# Designing a nanobody against DNA polymerase III subunit chi

The surface covered here, on DNA polymerase III subunit chi from Aquabacterium sp., is made largely of loops and neighbouring helices. It mixes aromatic rings and prolines with several charged side chains. All structures and changes in binding below come from computation, not experiment.

Target sequence: MNVIFHFNVPDKLGYALRLARKVHAGGHRAMIVGADADLDKLNRWLWEQDPNDFVPHVRVPRSGAVAPRLLPTPLWLGEAPAEAGCGLLLNLGDDMPTPLDRVARVNELVSTDPEDRSRARARWRRYEELGWSIQRHEVPS

Starting nanobody: EVQLVESGGGLVQAGESLRLSCAASGSIDGILMMGWYRQPPGKQREGVAAINLEDETFYAESVKGRFAISKANAKNTVYLQMNSLRPEDTAVYYCKVYQGTHYYWGQGTQVTVSS

Numbering runs sequentially along each chain, without an antibody scheme. Substitutions are always in the nanobody, whose binding loops are CDR1, CDR2 and CDR3. Each step is compared with the running best, initially the starting design.

Step 1. In CDR2, L53 packs against target R69 and L70, while Y98 in CDR3 lies against target H24, P56 and P74. What do L53P and Y98T do? Prediction: The pair is expected to reduce affinity, and no reliable pose emerges. Proline may constrain the loop, and threonine probably cannot cover what the ring covers.

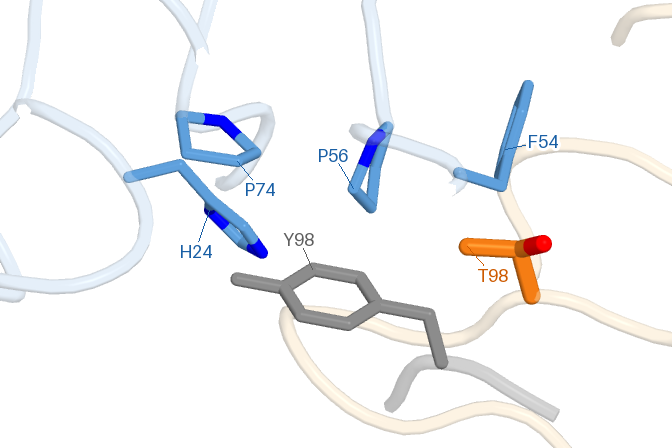
Y98T near target H24, P56 and P74, with the old side chain gray, the new one orange and target residues blue. Dashes in these pictures mark polar contacts in a single prediction; the text counts only contacts that most of the models share.

Step 2. L32 in CDR1 touches target P72, A50 in CDR2 meets target W47 and F54, and Y98 contacts target H24, P56 and P74. How do L32F, A50L and Y98F fare? Prediction: They come out behind, without a dependable binding pose. The larger side chains at 32 and 50 may crowd the interface.

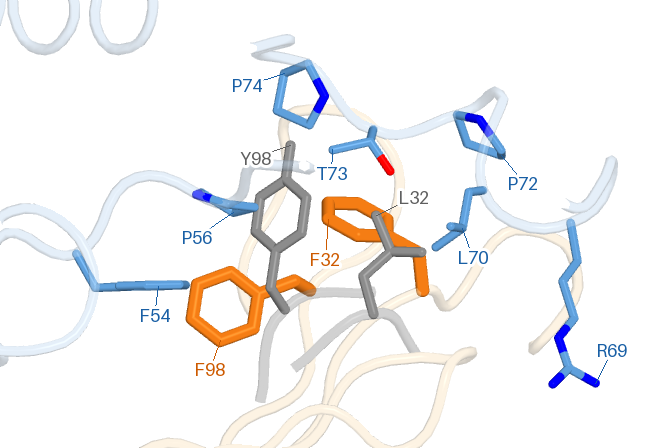
L32F and Y98F near target P56, P72 and P74.

Step 3. A50 sits against target W47 and F54, whereas E56, also in CDR2, has no lasting contact. What follows from A50S and E56D? Prediction: Expected affinity falls, and the model cannot place the binder with confidence. A hydroxyl may suit the aromatic patch poorly, though the shorter acid could also matter.

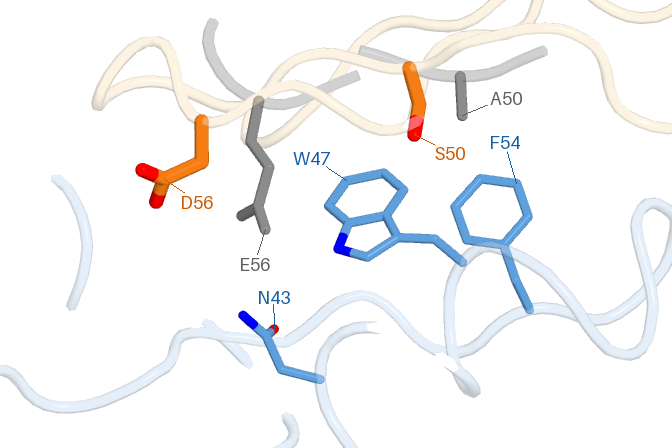
A50S and E56D near target N43, W47 and F54.

Step 4. Y98 covers target H24, P56 and P74. Its CDR3 neighbour Y103 packs on target P56 and hydrogen-bonds to target H24 and the backbone of target F54. What about Y98R with Y103T? Prediction: This variant comes out behind, its pose uncertain. Removing both rings probably sacrifices broad, flat packing surfaces.

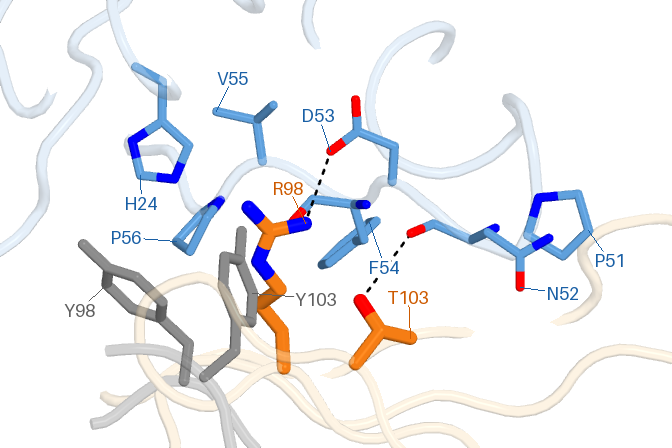
Y98R and Y103T near target H24, F54 and P56.

Step 5. L32 touches target P72. In CDR2, binder N52 has no steady partner and F58 rests on target W47. What happens with L32F, N52I and F58W? Prediction: Reduced affinity is expected, and no convincing complex forms. The added bulk may not fit, but no single substitution can be blamed.

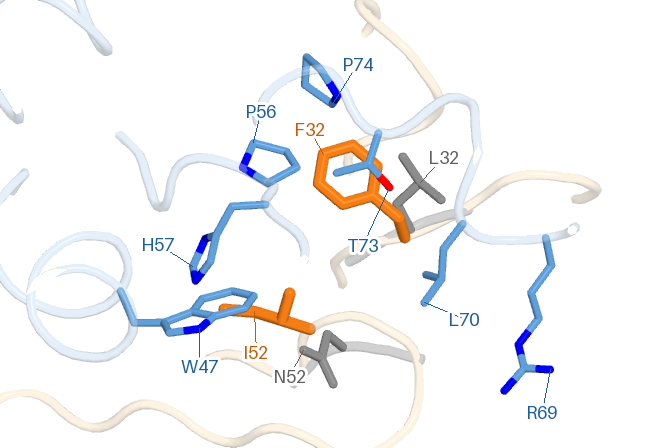
L32F and N52I near target W47, L70 and T73.

Step 6. F58 packs on target W47, and Y103 engages target H24, F54 and P56. Where do F58Y and Y103E leave the design? Prediction: It falls behind and lacks a trustworthy pose. Glutamate loses the ring and brings negative charge near target D53, either of which may hurt.

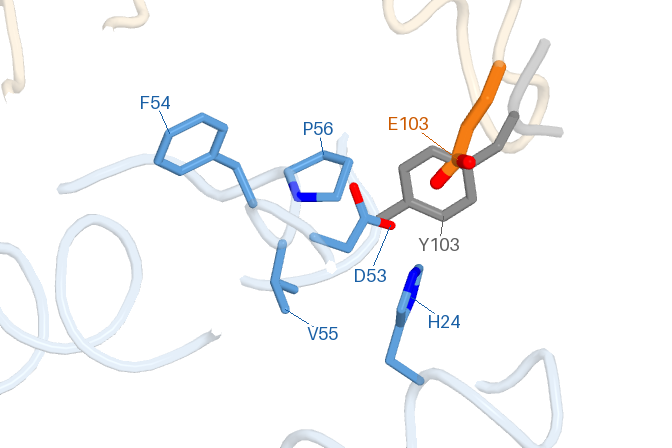
Y103E near target H24, D53 and P56.

Step 7. A50 contacts target W47 and F54, L53 target R69 and L70, and Y98 target H24, P56 and P74. What is the effect of A50L, L53F and Y98K? Prediction: They are expected to reduce affinity, leaving the pose unresolved. Crowding in CDR2 and a flexible charge in place of a ring are both plausible causes.

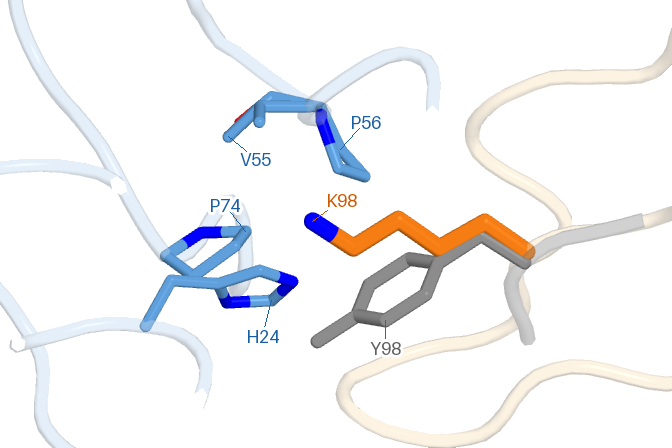
Y98K near target H24, P56 and P74.

Step 8. F58 lies on target W47, and Y98 on target H24, P56 and P74. How does F58I with Y98E compare? Prediction: The running best stays ahead, and the variant finds no reliable placement. A carboxylate is probably a poor partner for two nonpolar proline rings.

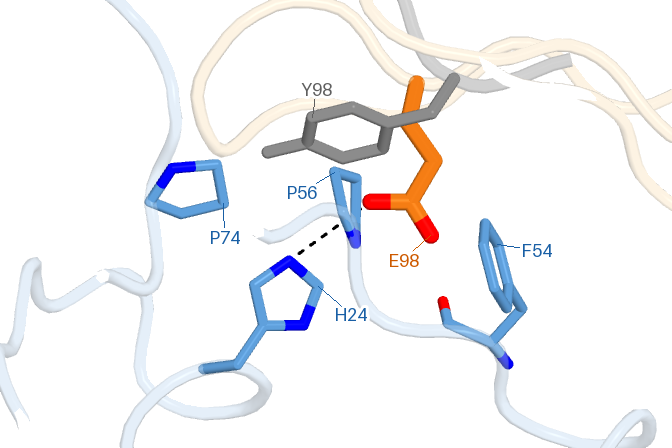
Y98E near target H24, P56 and P74.

Step 9. M33 in CDR1 packs on target W47 and F54, and L53 on target R69 and L70. What do M33L and L53V bring? Prediction: The pair is expected to enhance affinity greatly and becomes the running best. L33 packs on target W47 and P56, while V53 keeps both partners and adds a backbone hydrogen bond to target R69. L32 reaches target L70 and framework Y37 hydrogen-bonds to target D53, although Y103 loses its bond to the target backbone. More compact hydrophobic side chains may let the loops seat better, but their shares cannot be separated.

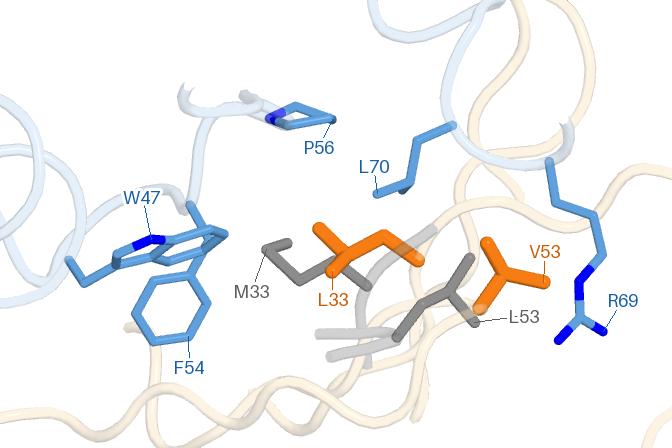
M33L and L53V near target W47, P56, R69 and L70.

Step 10. V53 holds target R69 and L70, F58 meets target W47, and Y98 spans target H24, P56 and P74. What comes of V53Y, F58M and Y98M? Prediction: The design comes out far behind, with no credible pose. Tyrosine may be too large at 53, and flexible methionines may replace the two rings poorly.

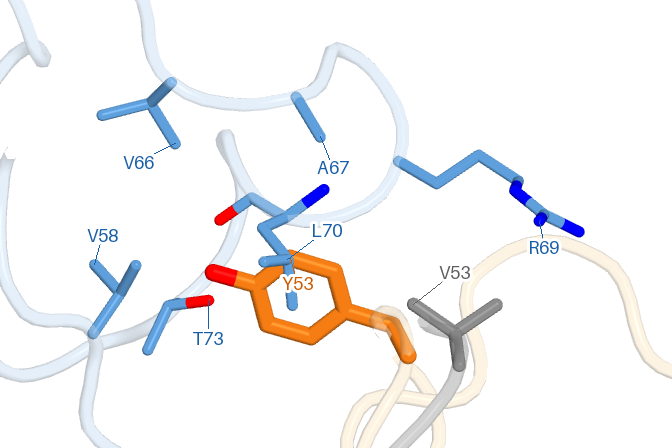
V53Y near target A67, R69 and L70.

Step 11. L32 now packs on target L70 and T73, Y59 in CDR2 grazes target W47 and E48, and Y98 contacts target H24, P56 and P74. How do L32K, Y59F and Y98D perform? Prediction: A large drop in affinity is expected, and the docking is uncertain. Placing charges at two packing sites seems a likelier cause than trimming a peripheral hydroxyl.

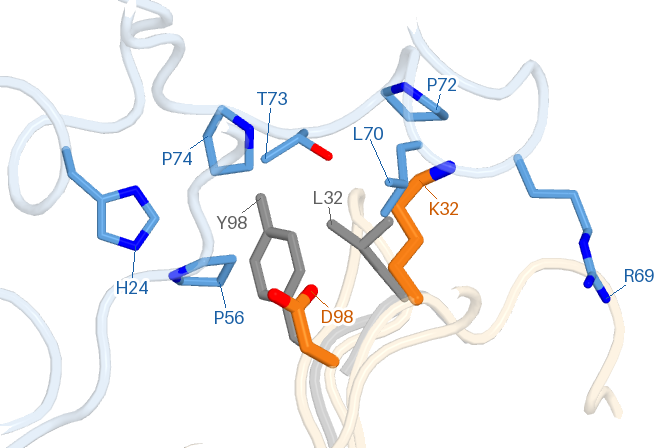
Y98D and L32K near target H24, P56, L70 and T73.

Step 12. F58 rests on target W47, while Y103 packs against target H24 and hydrogen-bonds to it. What results from F58V and Y103F? Prediction: They come out well behind, and no pose is dependable. Phenylalanine lacks the hydroxyl for that bond, though valine's different shape could contribute too.

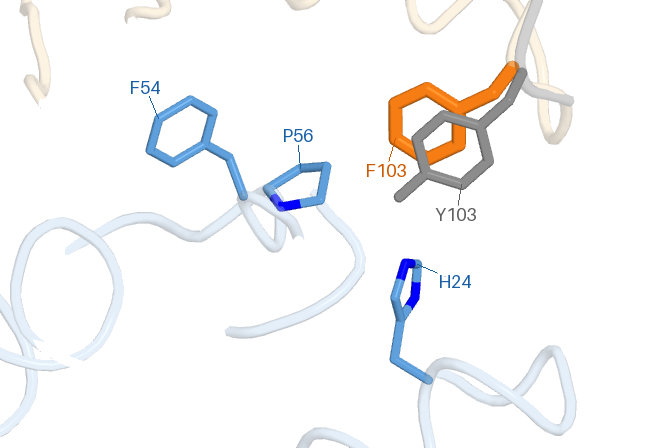
Y103F near target H24, F54 and P56.

Step 13. With F58 still on target W47 and Y103 on target H24, what about F58L and Y103F? Prediction: Affinity is again expected to fall sharply, without a settled pose. The shared substitution points toward the tyrosine hydroxyl, but both variants also put a branched aliphatic residue at 58.

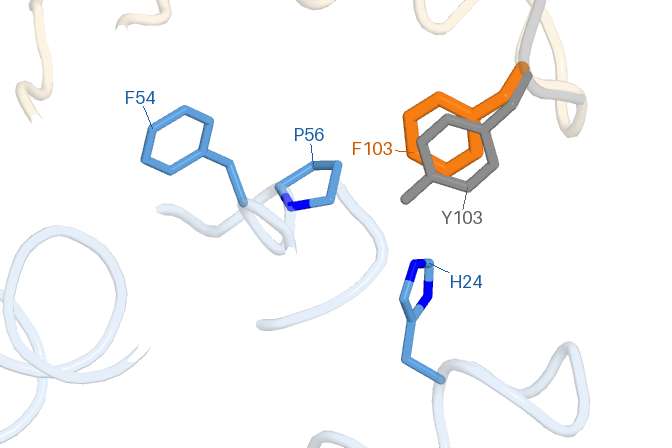
Y103F beside target H24, F54 and P56.

Step 14. A50 now touches target F54. In CDR2, E54 packs on target A67 and L70 and forms a salt bridge with target R69. What do A50P and E54Q change? Prediction: They come out ahead and are carried forward. P50 contacts target W47 and F54, while Q54 keeps only target L70. L32 trades target L70 for P72, L33 gains target F54, and F58 gains target E48. The Y37 bond to target D53 and the salt bridge from framework K64 to target E48 disappear. Better aromatic packing may outweigh the lost polar contacts.

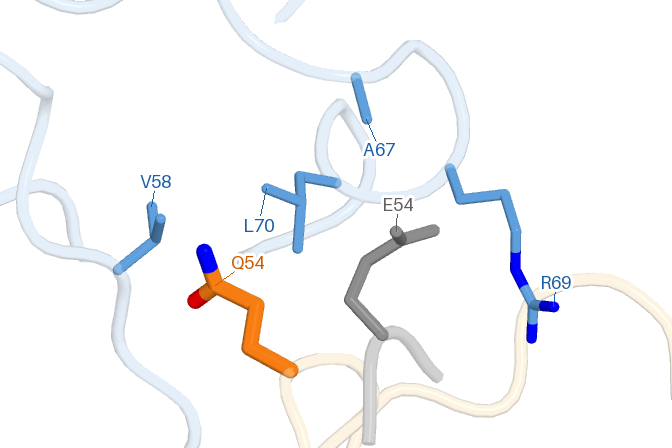
E54Q near target A67, R69 and L70.

Step 15. P50 packs on target W47 and F54, and F58 on target W47, E48 and F54. How do P50A and F58G fare? Prediction: They are expected to enhance affinity, giving a new running best. A50 keeps target F54, and G58 only brushes target W47 and F54. Binder N52 and E56 now pack on target W47, and Y37 regains its bond to target D53. Removing the ring may let CDR2 settle around the tryptophan, although the return to alanine could also contribute.

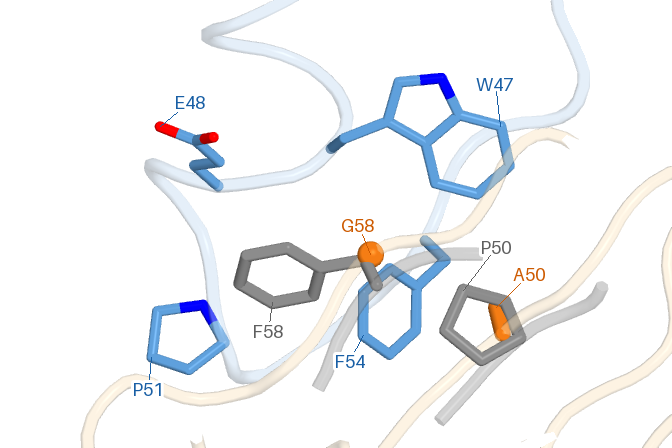
F58G and P50A near target W47, E48 and F54.

Step 16. L32 contacts target P72 and T73, Q54 touches target L70, and T57 in CDR2 skims target W47. What follows from L32V, Q54E and T57W? Prediction: The trio comes out ahead and is kept. V32 holds the same partners, and E54 recovers target A67 and the salt bridge to target R69. Binder N52 gains target L70, and K64 packs on target E48. The restored charge pair may help; W57 still makes only glancing contact, so any role it has is unexplained.

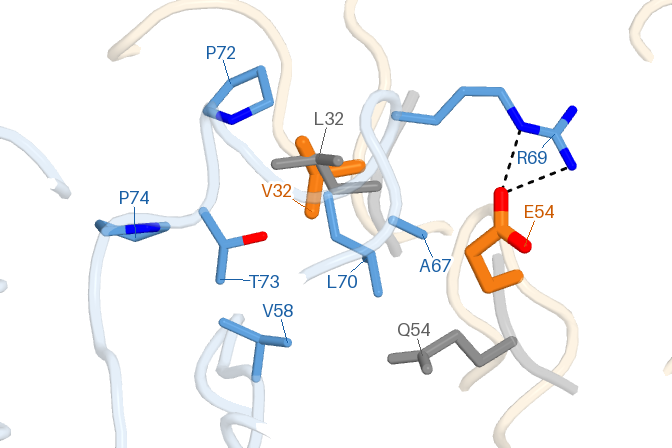
L32V and Q54E near target R69, L70, P72 and T73.

Step 17. E56 packs on target W47, while G58 just brushes target W47 and F54. What is the effect of E56M and G58I? Prediction: They are expected to reduce affinity substantially, and no reliable complex emerges. Isoleucine may obstruct the rearranged packing or restrict the backbone, and methionine may disturb the contact at 56.

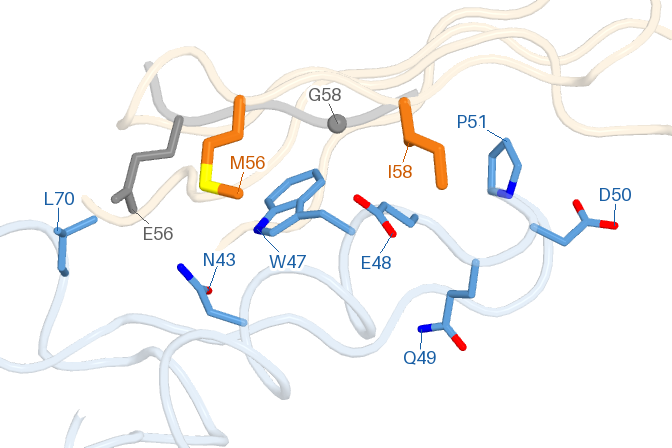
G58I and E56M near target W47, E48 and P51.

Step 18. V53 packs on target R69 and L70, with a backbone hydrogen bond to the arginine, and Y98 covers target H24, P56 and P74. Where do V53A and Y98F lead? Prediction: They come out about level, so the running best stands. A53 retains only packing on target R69, while F98 keeps all three partners. The ring at 98 therefore seems to matter more than its hydroxyl.

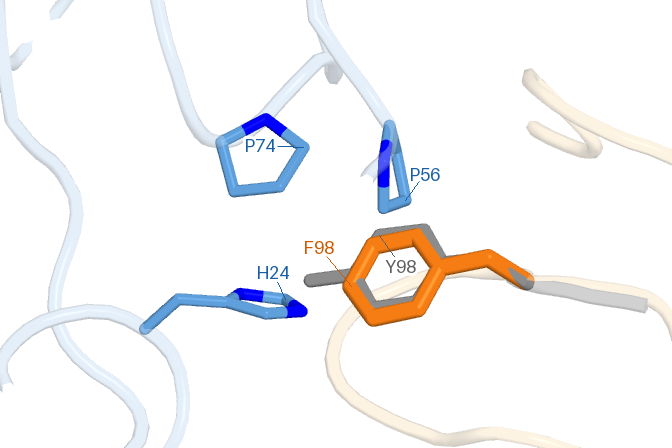
Y98F near target H24, P56 and P74.

The best design overall comes from step 16 and carries L32V, M33L, L53V, T57W and F58G. It comes out far ahead of the start in the prediction, with a confidently modelled interface.

Final nanobody: EVQLVESGGGLVQAGESLRLSCAASGSIDGIVLMGWYRQPPGKQREGVAAINVEDEWGYAESVKGRFAISKANAKNTVYLQMNSLRPEDTAVYYCKVYQGTHYYWGQGTQVTVSS

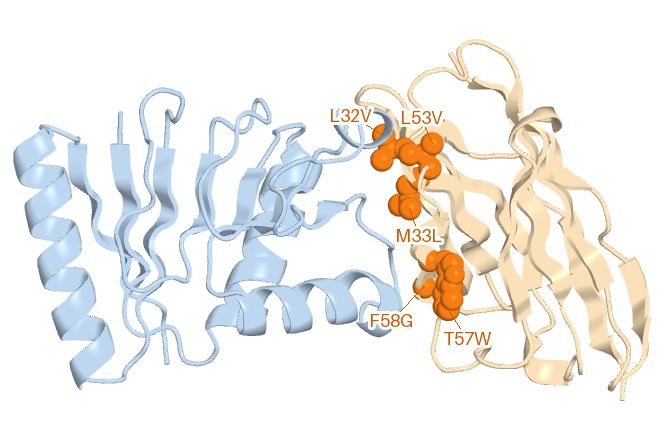
The final complex, with the target pale blue, the binder pale orange and side chains that differ from the start as orange spheres.

What does this target want? Because substitutions always come in groups, the lessons for single positions are inferences. Around target W47, F54 and P56, the predictions favor compact nonpolar packing: leucine at binder 33 and alanine at 50, where proline also fits. Glycine at 58 appears to leave room for binder N52 and E56 to meet the tryptophan. Along target R69 to T73, they favor modest hydrophobic residues, such as valine at 32 and 53. Glutamate at 54 pairs with target R69, though glutamine is tolerated.

In CDR3, the predictions favor an aromatic ring at 98 against target H24, P56 and P74, and tyrosine at 103 to hydrogen-bond with the histidine. Positions never varied supply further polar contacts: binder Y37 and K96 with target D53, K64 with target E48, and the backbone of binder G47 with target P51.

The choices to avoid, each seen only in variants predicted to fall behind, are aromatic bulk at 32 or 53, leucine or serine at 50, aliphatic side chains at 58, charge at 32 or 98, and loss of the tyrosine at 103.